# An Arginine on the Surface: Antibody Binding to a Bacterial DUF3024 Protein

One arginine stands out on this target, a DUF3024 domain-containing protein from bacteria. Its long, positively charged side chain invites an acidic partner, while strands and loops around it offer greasy and polar surface.

Target: MALTEVQRAQVDKLLTAYCAKRVPPAVQPKVRLGYRIEGNAVILFEERPAFQPPHDWQELVIAKFTYVGTKREWQLYCQHRDLRWHSYQALPAASSFAKLLDEVDADPTGIFWG

Starting antibody, HC then LC: VH: QVQLQETGGGLVQPGGSMKISCVTSGFKLKYKSLSWVRQSPGKGLEWVAEIEPEMFDYTTYYAPSVKGRFTVSRDDSQNMVYLQMNNLRAEDTGIYYCAQLWSNTRKFTYWGQGTTVTVSS VL: DIVLTQTPLTLPVSPGQRATISCRASQSLLKDNYLYLNWYQQKPGQPPKLLVHAASNLASGVPARFSGSGSGTDFTLTIHPVEPEDFATYYCQQVLSKSLTFGGGTKLEIK

Backbone model:
């Protein structure tokens, strides 16, 4: 089930602000944050330039947020060293997207930002 | 500030056993994975083992060269990670570091100073 | 296991010159548009220090004279100009597989 227009607008607002806050414009030529929405999932990622011609940006996925309509909740996933998505056991779900984004930003476990 | 300090190294005979420790401070160990990395003149740096935090069910990983002989463990309340080394061989000789070698961002930022293990007859 | 082969084993250079260190992987380290290759510097009596992650991204505090490049299976660490404090051993590391591996090291020596 895809996100509603209201949910998408809220995600866009929060993540646009978060990405700009965490990586200010002055450093964006070297590193930037982005996100994409795929159905009911939102994937936050980091990008850095590749040196190999042609130069493209390298993408490292950081976190996945999935809305589960039947539970009316957002679920948070982290990528394990096996490069697969696993439930983030320290705070696996919340009713608001903002609460999970605050957890990713605070990163008490170090799994998202190291 | 983050600190990692290895203890417990020394001399051991082939076939013997040894347990080394990593004392941590400046961060909450209960949220972190730690790895053991060893170094010898003949082999350079070699990743040995890792243990994940409770949120990942304390999952452990081992290099093929030590699997079945080494056991990594942790005590989060004491800020300690351990490496139990059994059936030691001459090729296990080296400096053993504890380190954070990964995160979901793949940054490896903190290392201890190392403890020396010598396996000699 | 992914094998990393570094060349040369020893690299004599004079301060001010360019040093080029190669790392070749037994399989591609490119996955999902990301390069899982890091570089470390190690001076005698010290633990390794992270220099580069994602093949090309300098770690915090690393001087701009260091640069990383490459893709797939072939990677390079370049130091230009070489400074006296850069004489050390350099290791590449892959972080793609469950079993992490390092290259054999390249010792940068004063010529």
């Amino acid at each position: 089930m895809a996100l509603t227009e209201v949910q998408r607008a809220q995600v866009d607002k929060l993540l646009t602000a978060y990405c700009a806050k965490r990586v200010p414009p002055a450093v964006q030529p070297k590193v930037r944050l982005g996100y994409r929405i795929e159905g009911n999932a939102v994937i936050l990622f980091e990008e850095r330039p590749a040196f190999q011609p042609p130069h493209d940006w390298q993408e490292l996925v950081i976190a996945k947020f999935t809305y589960v309509g039947t539970k009316r909740e957002w679920q948070l996933y982290c990528q394990h060293r096996d490069l697969r998505w696993h439930s983030y056991q320290a705070l696996p779900a919340a009713s608001s997207f903002a609460k999970l984004l605050d957890e990713v930003d605070a990163d008490p476990t170090g799994i998202f930002w190291g | 500030q983050v600190q990692l300090q290895e203890t417990g190294g020394g001399l051991v005979q082939p076939g013997g056993s040894m347990k080394i420790s990593c004392v941590t401070s400046g961060f909450k160990l209960k949220y972190k994975s730690l790895s053991w990395v060893r170094q010898s003149p003949g082999k350079g740096l070699e990743w040995v083992a890792e243990i994940e935090p409770e949120m990942f069910d304390y999952t452990t990983y081992y290099a093929p060269s030590v699997k079945g002989r080494f056991t990594v463990s942790r005590d989060d309340s004491q800020n300690m990670v351990y490496l139990q080394m059994n059936n030691l061989r001459a090729e296990d000789t080296g400096i053993y570091y504890c380190a954070q070698l990964w995160s979901n961002t793949r940054k490896f930022t903190y290392w201890g100073q190392g403890t020396t293990v010598t396996v000699s007859s | 296991d992914i094998v990393l082969t570094q060349t040369p084993l020893t690299l004599p250079v004079s301060p001010g010159q360019r040093a080029t260190i190669s790392c070749r992987a037994s399989q591609s380290l490119l996955k999902d548009n990301y390069l899982y290759l890091n570089w470390y510097q190690q001076k005698p009596g010290q633990p390794p220090k992270l220099l580069v992650h994602a093949a090309s991204n300098l770690a915090s505090g690393v001087p701009a004279r260091f640069s990383g490049s490459g893709s797939g299976t072939d990677f390079t660490l370049t130091i230009h100009p070489v400074e006296p404090e850069d004489f050390a051993t350099y290791y590449c590391q892959q972080v793609l597989s469950k079993s992490l591996t390092f290259g054999g090291g390249t010792k940068l020596e004063i010529k």

The arginine is R81. In the starting design, HC E50 forms a salt bridge with it, HC E52 hydrogen-bonds to target H80 nearby, and the LC lies along target Q58 to L60. Residues are numbered sequentially along each chain. Every structure and outcome here is computed, not measured, so experiments might disagree. "The template" is the best design so far, by prediction.

## 1. CDR-H3 and CDR-L1

Relative to the template, would HC N104K + LC D32Q + LC N33H be expected to raise or lower binding to the target?

Raise it, most likely; the mutant becomes the template. In CDR-H3, the N104 side chain hydrogen-bonds to the backbone of target I111 and F112. K104 reaches the backbone of V61 and I62 instead, and packs on L60 and Q79. In CDR-L1, H33 keeps its backbone pairing with E59 but loses a side-chain bond to W57, while residue 32 makes only slight contact either way. Lysine's greater length may help, but the three mutations are not separated.

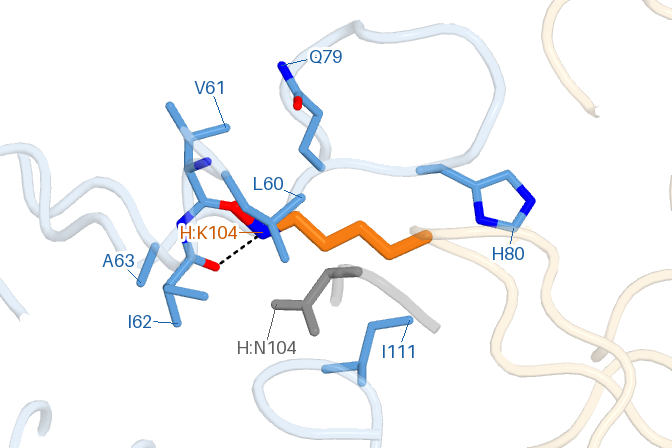
Close-up of HC N104K, with the old side chain gray, the new one orange and target residues blue, among them L60, V61, I62 and Q79. These views use one predicted model apiece and draw its polar contacts as dashes; the description keeps to bonds found in a majority of the models.

## 2. Three heavy-chain loops

Tell me whether the HC S33H + E50G + R106E mutant is predicted to gain or lose affinity for the target.

It loses affinity, by a large predicted margin, and the template stays. The model finds no reliable pose, so the new contacts cannot be read. In the template, S33 (CDR-H1) has no steady contact, E50 (CDR-H2) pairs with target R81, and R106 (CDR-H3) packs on R81 and hydrogen-bonds to its backbone. Glycine has no charge to offer R81, which probably hurts, though the blame is shared among three mutations.

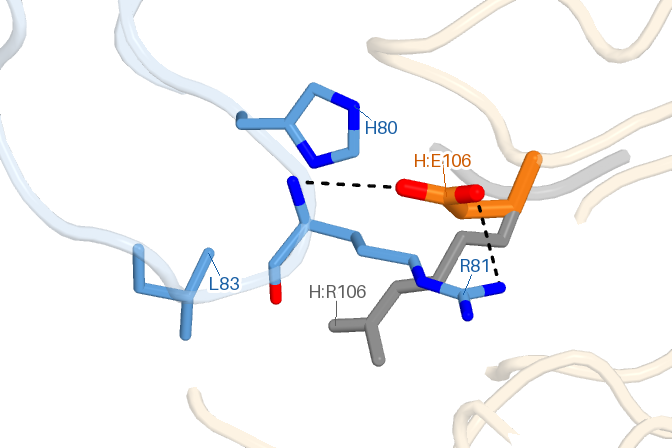
Close-up of HC R106E, with target H80, R81 and L83.

## 3. CDR-L3

Assess whether the LC L100D mutant is likely to gain or lose affinity for the target.

Likely neither; predicted affinity holds, and the template stays. L100 only grazes target R81, and so does D100. An acid near an arginine sounds promising, but a contact this slight probably gives the charge little to work with.

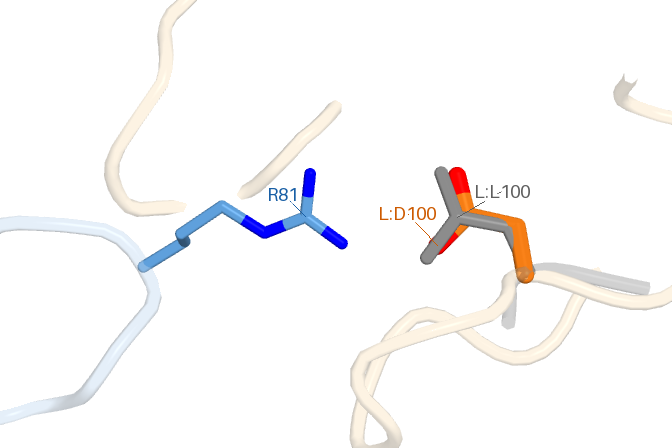
Close-up of LC L100D beside target R81.

## 4. The tryptophan of CDR-H3

Answer with up, down, or flat: how is the HC W102N mutant predicted to affect binding?

Flat, and the template stays. W102 packs on target L60 and on I111 through G114, and its side chain hydrogen-bonds to the backbone of G110 and I111. N102 merely grazes G110 and G114. So much lost contact would suggest a penalty; the contacts do not explain why none is predicted.

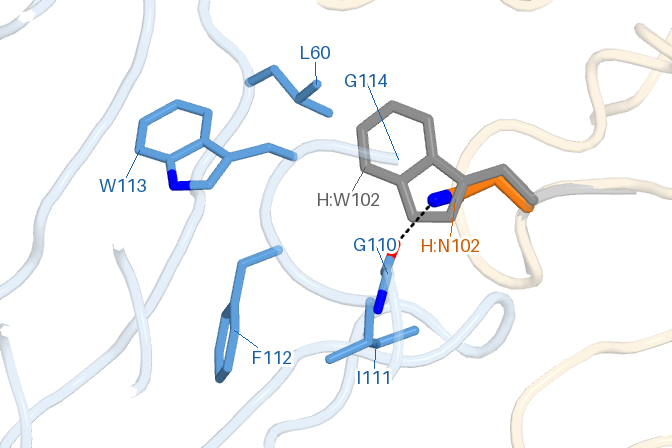
Close-up of HC W102N, with target L60, G110, I111, F112, W113 and G114.

## 5. One acid in CDR-H2

Relative to the template, would HC E50Q be expected to raise or lower binding to the target?

Lower it, most likely, and by a lot; the template stays. E50 makes a salt bridge with target R81. Glutamine is nearly the same size but uncharged, so it cannot replace that bridge, the likeliest reason for the fall. No reliable pose emerges for the mutant. This mutation is tested alone, so the predicted loss belongs to it.

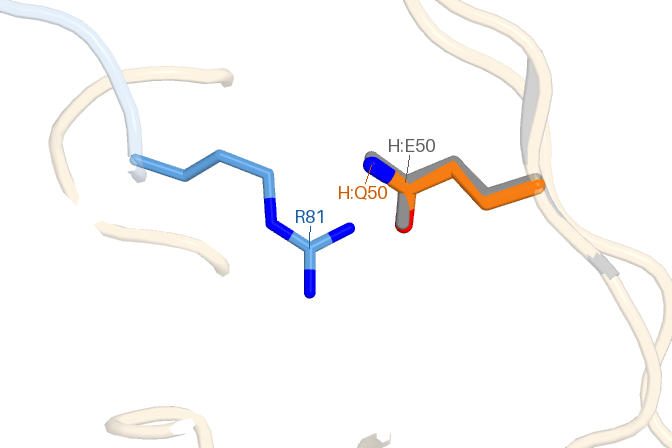
HC E50Q laid onto the earlier design's pose, near target R81.

## 6. CDR-H3 again, with CDR-L1

Tell me whether the HC S103L + HC T109E + LC H33N mutant is predicted to gain or lose affinity for the target.

Neither; predicted affinity is about unchanged, and the template stays. S103 gives up a hydrogen bond to target H80, and L103 packs on I111 instead. Residue 109 has no steady contact before or after, and N33 keeps the backbone pairing with E59. One contact may simply offset another.

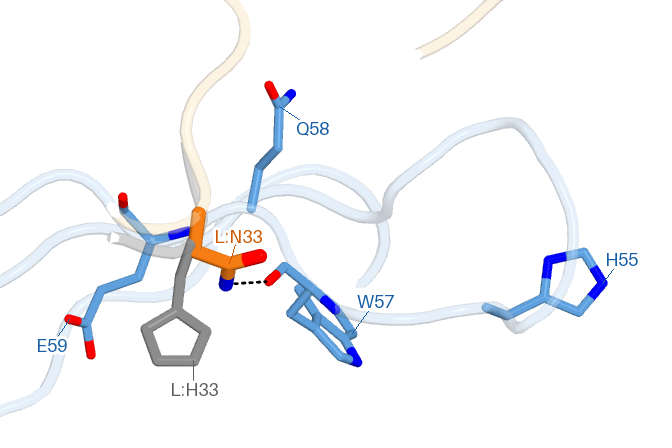
Close-up of LC H33N, with target H55, W57, Q58 and E59.

## 7. CDR-H1 and CDR-H3

Assess whether the HC Y31G + K104N mutant is likely to gain or lose affinity for the target.

Likely to lose affinity, by prediction; the template stays. Y31 packs on target T109, which G31 only grazes. N104 keeps a hydrogen bond to the backbone of V61 but gives up the one to I62 and the packing on L60 and Q79. Both replacements are smaller and cover less surface, a plausible reason, but their shares cannot be divided.

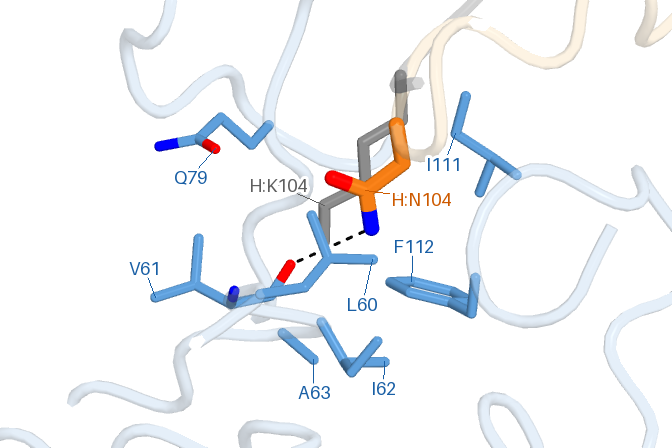
Close-up of HC K104N, with target residues including L60, V61, I62 and Q79.

## 8. CDR-H3 and CDR-L2

Answer with up, down, or flat: how is the HC L101T + HC F108L + LC N57R mutant predicted to affect binding?

Up, and this mutant becomes the template. In CDR-L2, N57 packs on target R48. R57 still does, despite the like charge, and adds a salt bridge with E46, packing on L60 and a hydrogen bond to the backbone of Q58. T101 only grazes R81, and residue 108 has no steady contact. HC E52 also gains a salt bridge with R81. The new pairings of opposite charge may drive the gain, though no mutation is isolated.

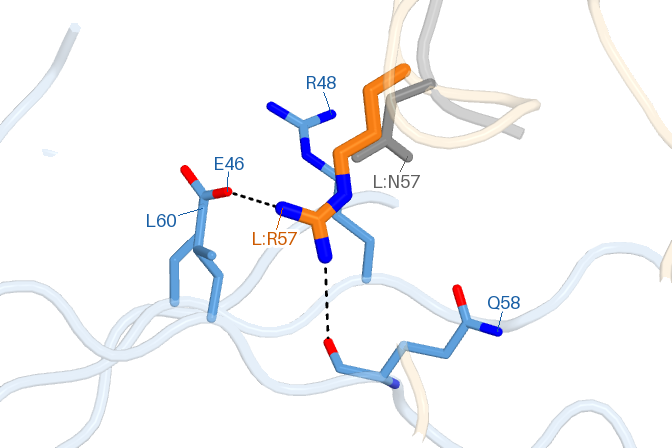
Close-up of LC N57R, with target E46, R48, Q58 and L60.

## 9. CDR-H3 and CDR-L2, revisited

Relative to the template, would HC S103L + LC R57N be expected to raise or lower binding to the target?

Lower it, most likely; the template stays. N57 has no steady contact, so the salt bridge with target E46 is gone. L103 packs on I111, but the backbone hydrogen bond from S103 to R81 disappears. The whole pose also shifts. Losing the positive charge near E46 is a plausible cause, but not a proven one.

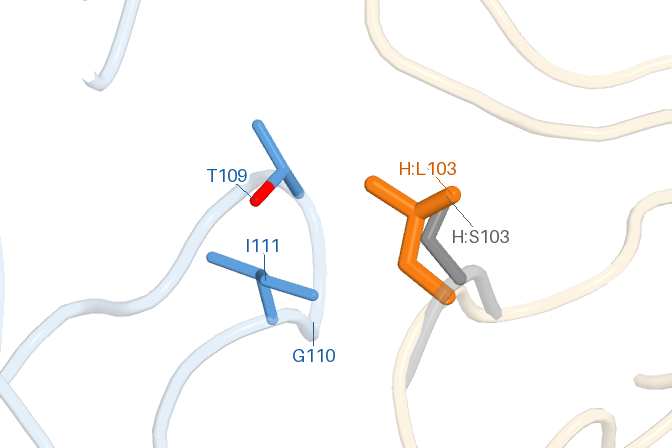
Close-up of HC S103L, the old binder laid onto the new pose, with target T109, G110 and I111.

## 10. Two basic residues and a neighbor

Tell me whether the HC K28V + HC R106K + LC R57S mutant is predicted to gain or lose affinity for the target.

It loses affinity, by prediction, and the template stays. Residue 28, in CDR-H1, has no steady contact either way. K106 still packs on target R81, with like charges close together. S57 packs on R48 but no longer pairs with E46, since serine carries no charge. That may contribute, as may the loss of E52's salt bridge with R81.

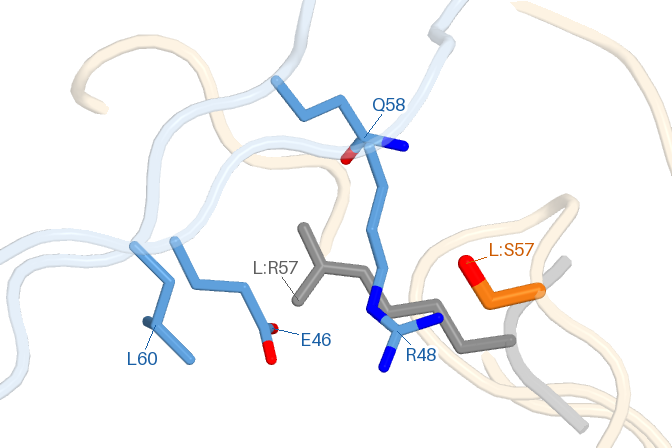
Close-up of LC R57S, with target E46, R48, Q58 and L60.

## 11. Three loops at once

Assess whether the HC Y31L + HC E50Q + LC R57Y mutant is likely to gain or lose affinity for the target.

Likely to lose affinity, by a large predicted margin; the template stays. No reliable pose emerges. The template has Y31 on target A90 and T109, E50 paired with R81, and R57 paired with E46. Q50 and Y57 both lack the charge their partners call for, a likely reason, and E50Q alone already costs heavily in trial 5. What the other two add is unknown.

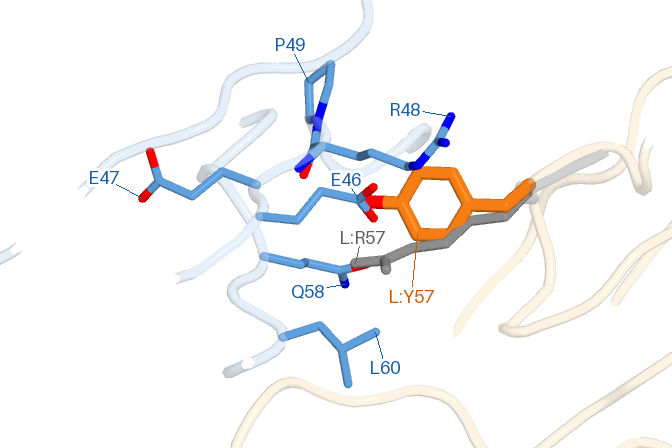
LC R57Y laid onto the earlier design's pose, with target residues including E46, R48, Q58 and L60.

## 12. Inside CDR-L3

Answer with up, down, or flat: how is the LC V95T mutant predicted to affect binding?

Up, and this mutant becomes the template. Neither V95 nor T95 has a steady contact with the target. Elsewhere, LC H33 now packs on target Q58 and LC L35 on F51. An indirect effect is possible, but the contacts do not show how a threonine here would cause it.

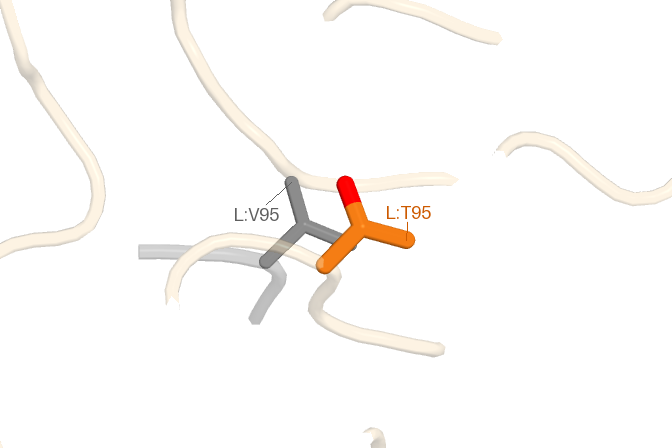
Close-up of LC V95T, with no target residue close enough to be drawn.

## 13. CDR-H1 and CDR-L1

Relative to the template, would HC Y31M + LC Y36F be expected to raise or lower binding to the target?

Lower it, most likely; the template stays. M31 packs on target P108 and T109, where Y31 packs on A90 and T109. F36 gains packing on L83. Contact is therefore exchanged more than lost; methionine is not aromatic, which may matter, but the contacts give no clear reason.

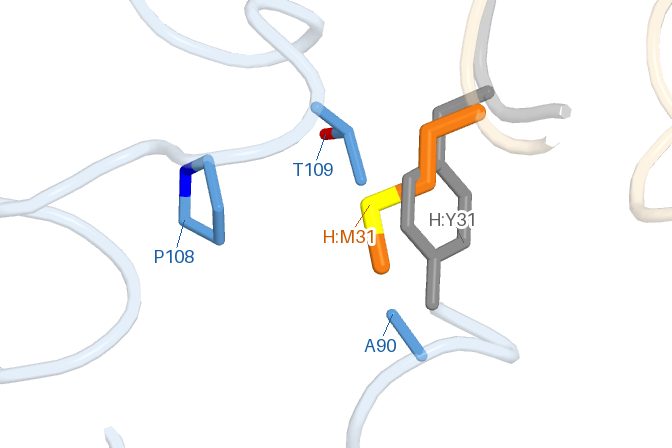
Close-up of HC Y31M, with target A90, P108 and T109.

## 14. Aromatics in both chains

Tell me whether the HC Y31W + LC L35Y mutant is predicted to gain or lose affinity for the target.

It gains affinity, by prediction, and becomes the template. W31 keeps the packing on target A90 and T109 and adds Q89. In CDR-L1, Y35 packs on F51, as L35 does. Tryptophan's larger aromatic surface may account for some of the gain, but L35Y comes with it and could contribute.

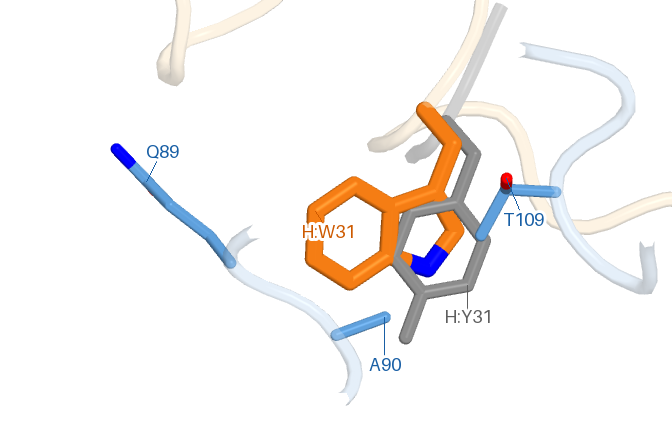
Close-up of HC Y31W, with target Q89, A90 and T109.

## 15. An arginine facing an arginine

Assess whether the HC R106L mutant is likely to gain or lose affinity for the target.

Likely to lose affinity, by prediction; the template stays. R106 packs on target R81 although both are positive. L106 removes the like charge and still packs there, so relieving repulsion does not pay. HC E52 loses its packing on R81, which may be part of the cost, but the contacts explain the result only partly.

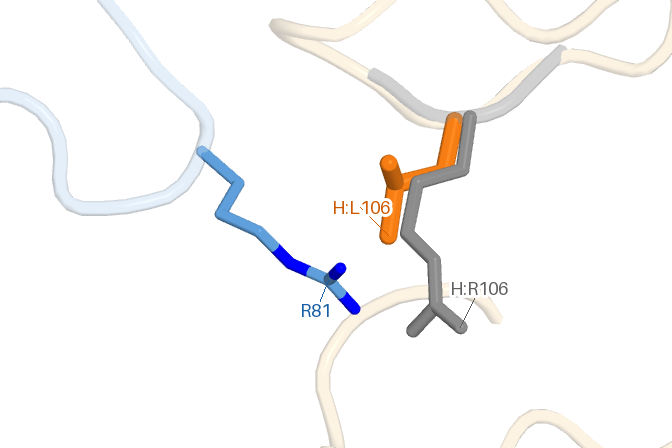
Close-up of HC R106L beside target R81.

## 16. CDR-H1, CDR-H2 and CDR-L2

Answer with up, down, or flat: how is the HC W31M + HC E52S + LC S56L mutant predicted to affect binding?

Down, by a large margin, and the template stays. Again, no reliable pose emerges. In the template, W31 packs on target Q89, A90 and T109, E52 hydrogen-bonds to H80 and pairs with R81, and S56 packs on F51. Serine cannot supply E52's negative charge, a likely contributor, but the three mutations are not separated.

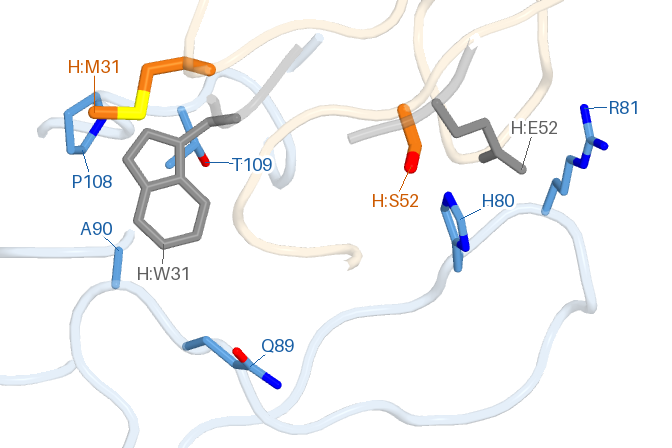
Close-up of HC W31M and E52S, with target residues including H80, R81, Q89, A90 and T109.

## 17. CDR-H3 and the CDR-L1 aromatics

Relative to the template, would HC R106I + LC H33F + LC Y34F be expected to raise or lower binding to the target?

Lower it, most likely; the template stays. I106 still packs on target R81, and F34 on L60. F33 packs on Q58 but loses the hydrogen bond H33 makes there, as phenylalanine has no polar group in its side chain. That may matter, though R106I may also share the blame, given the predicted loss with R106L.

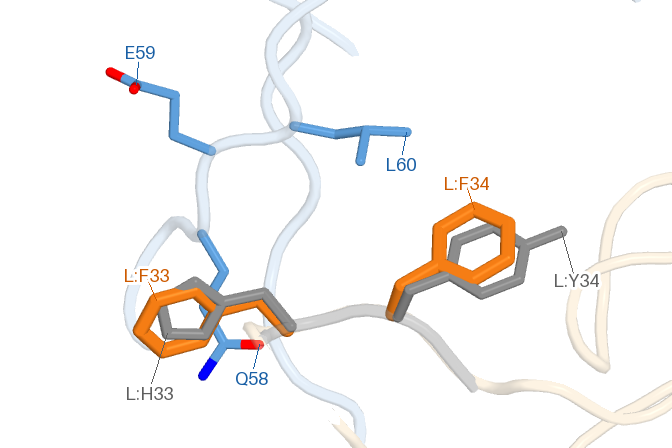
Close-up of LC H33F and Y34F, with target Q58, E59 and L60.

## What this target wants from a binder

The best design is the mutant from trial 14, predicted to bind far better than the start. It carries HC Y31W, L101T, N104K and F108L, with LC D32Q, N33H, L35Y, N57R and V95T.

Final design, HC then LC: VH: QVQLQETGGGLVQPGGSMKISCVTSGFKLKWKSLSWVRQSPGKGLEWVAEIEPEMFDYTTYYAPSVKGRFTVSRDDSQNMVYLQMNNLRAEDTGIYYCAQTWSKTRKLTYWGQGTTVTVSS VL: DIVLTQTPLTLPVSPGQRATISCRASQSLLKQHYYYLNWYQQKPGQPPKLLVHAASRLASGVPARFSGSGSGTDFTLTIHPVEPEDFATYYCQQTLSKSLTFGGGTKLEIK

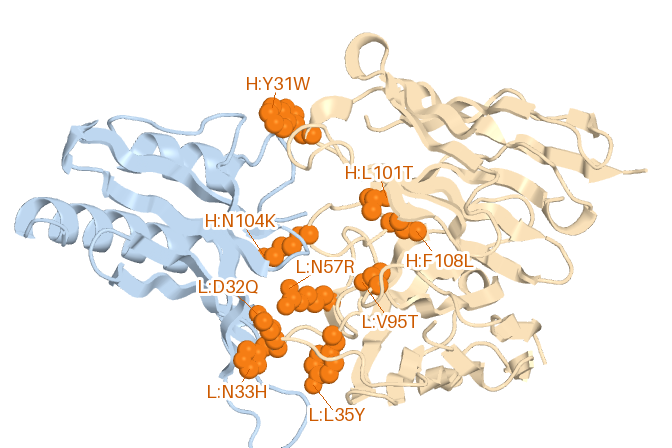
The whole final complex, target pale blue and binder pale orange, with the side chains that differ from the start as orange spheres.

The predictions favor, above all, an acid facing target R81. HC E50 is the firmest case, because removing only its charge costs heavily. HC E52 probably helps in the same way, though it is tested only in company. HC R106 is best kept: leucine alone lowers predicted binding, and the mutants carrying lysine, isoleucine or glutamate there also fall.

Other lessons are more tentative. HC position 31 seems to want a large aromatic over Q89, A90 and T109; mutants with glycine, leucine or methionine there all fall, always alongside other mutations. LC position 57 seems to want arginine near E46, since asparagine, serine and tyrosine each appear in losing mutants. HC K104 looks useful for its reach to V61, and LC position 33 seems to tolerate histidine or asparagine better than phenylalanine. LC V95T helps for no visible reason.

Contact alone is a poor guide: HC W102 touches much of the target, yet asparagine serves about as well. What to avoid, on these predictions, is stripping the negative charge opposite R81 or trading HC R106 for a greasy side chain.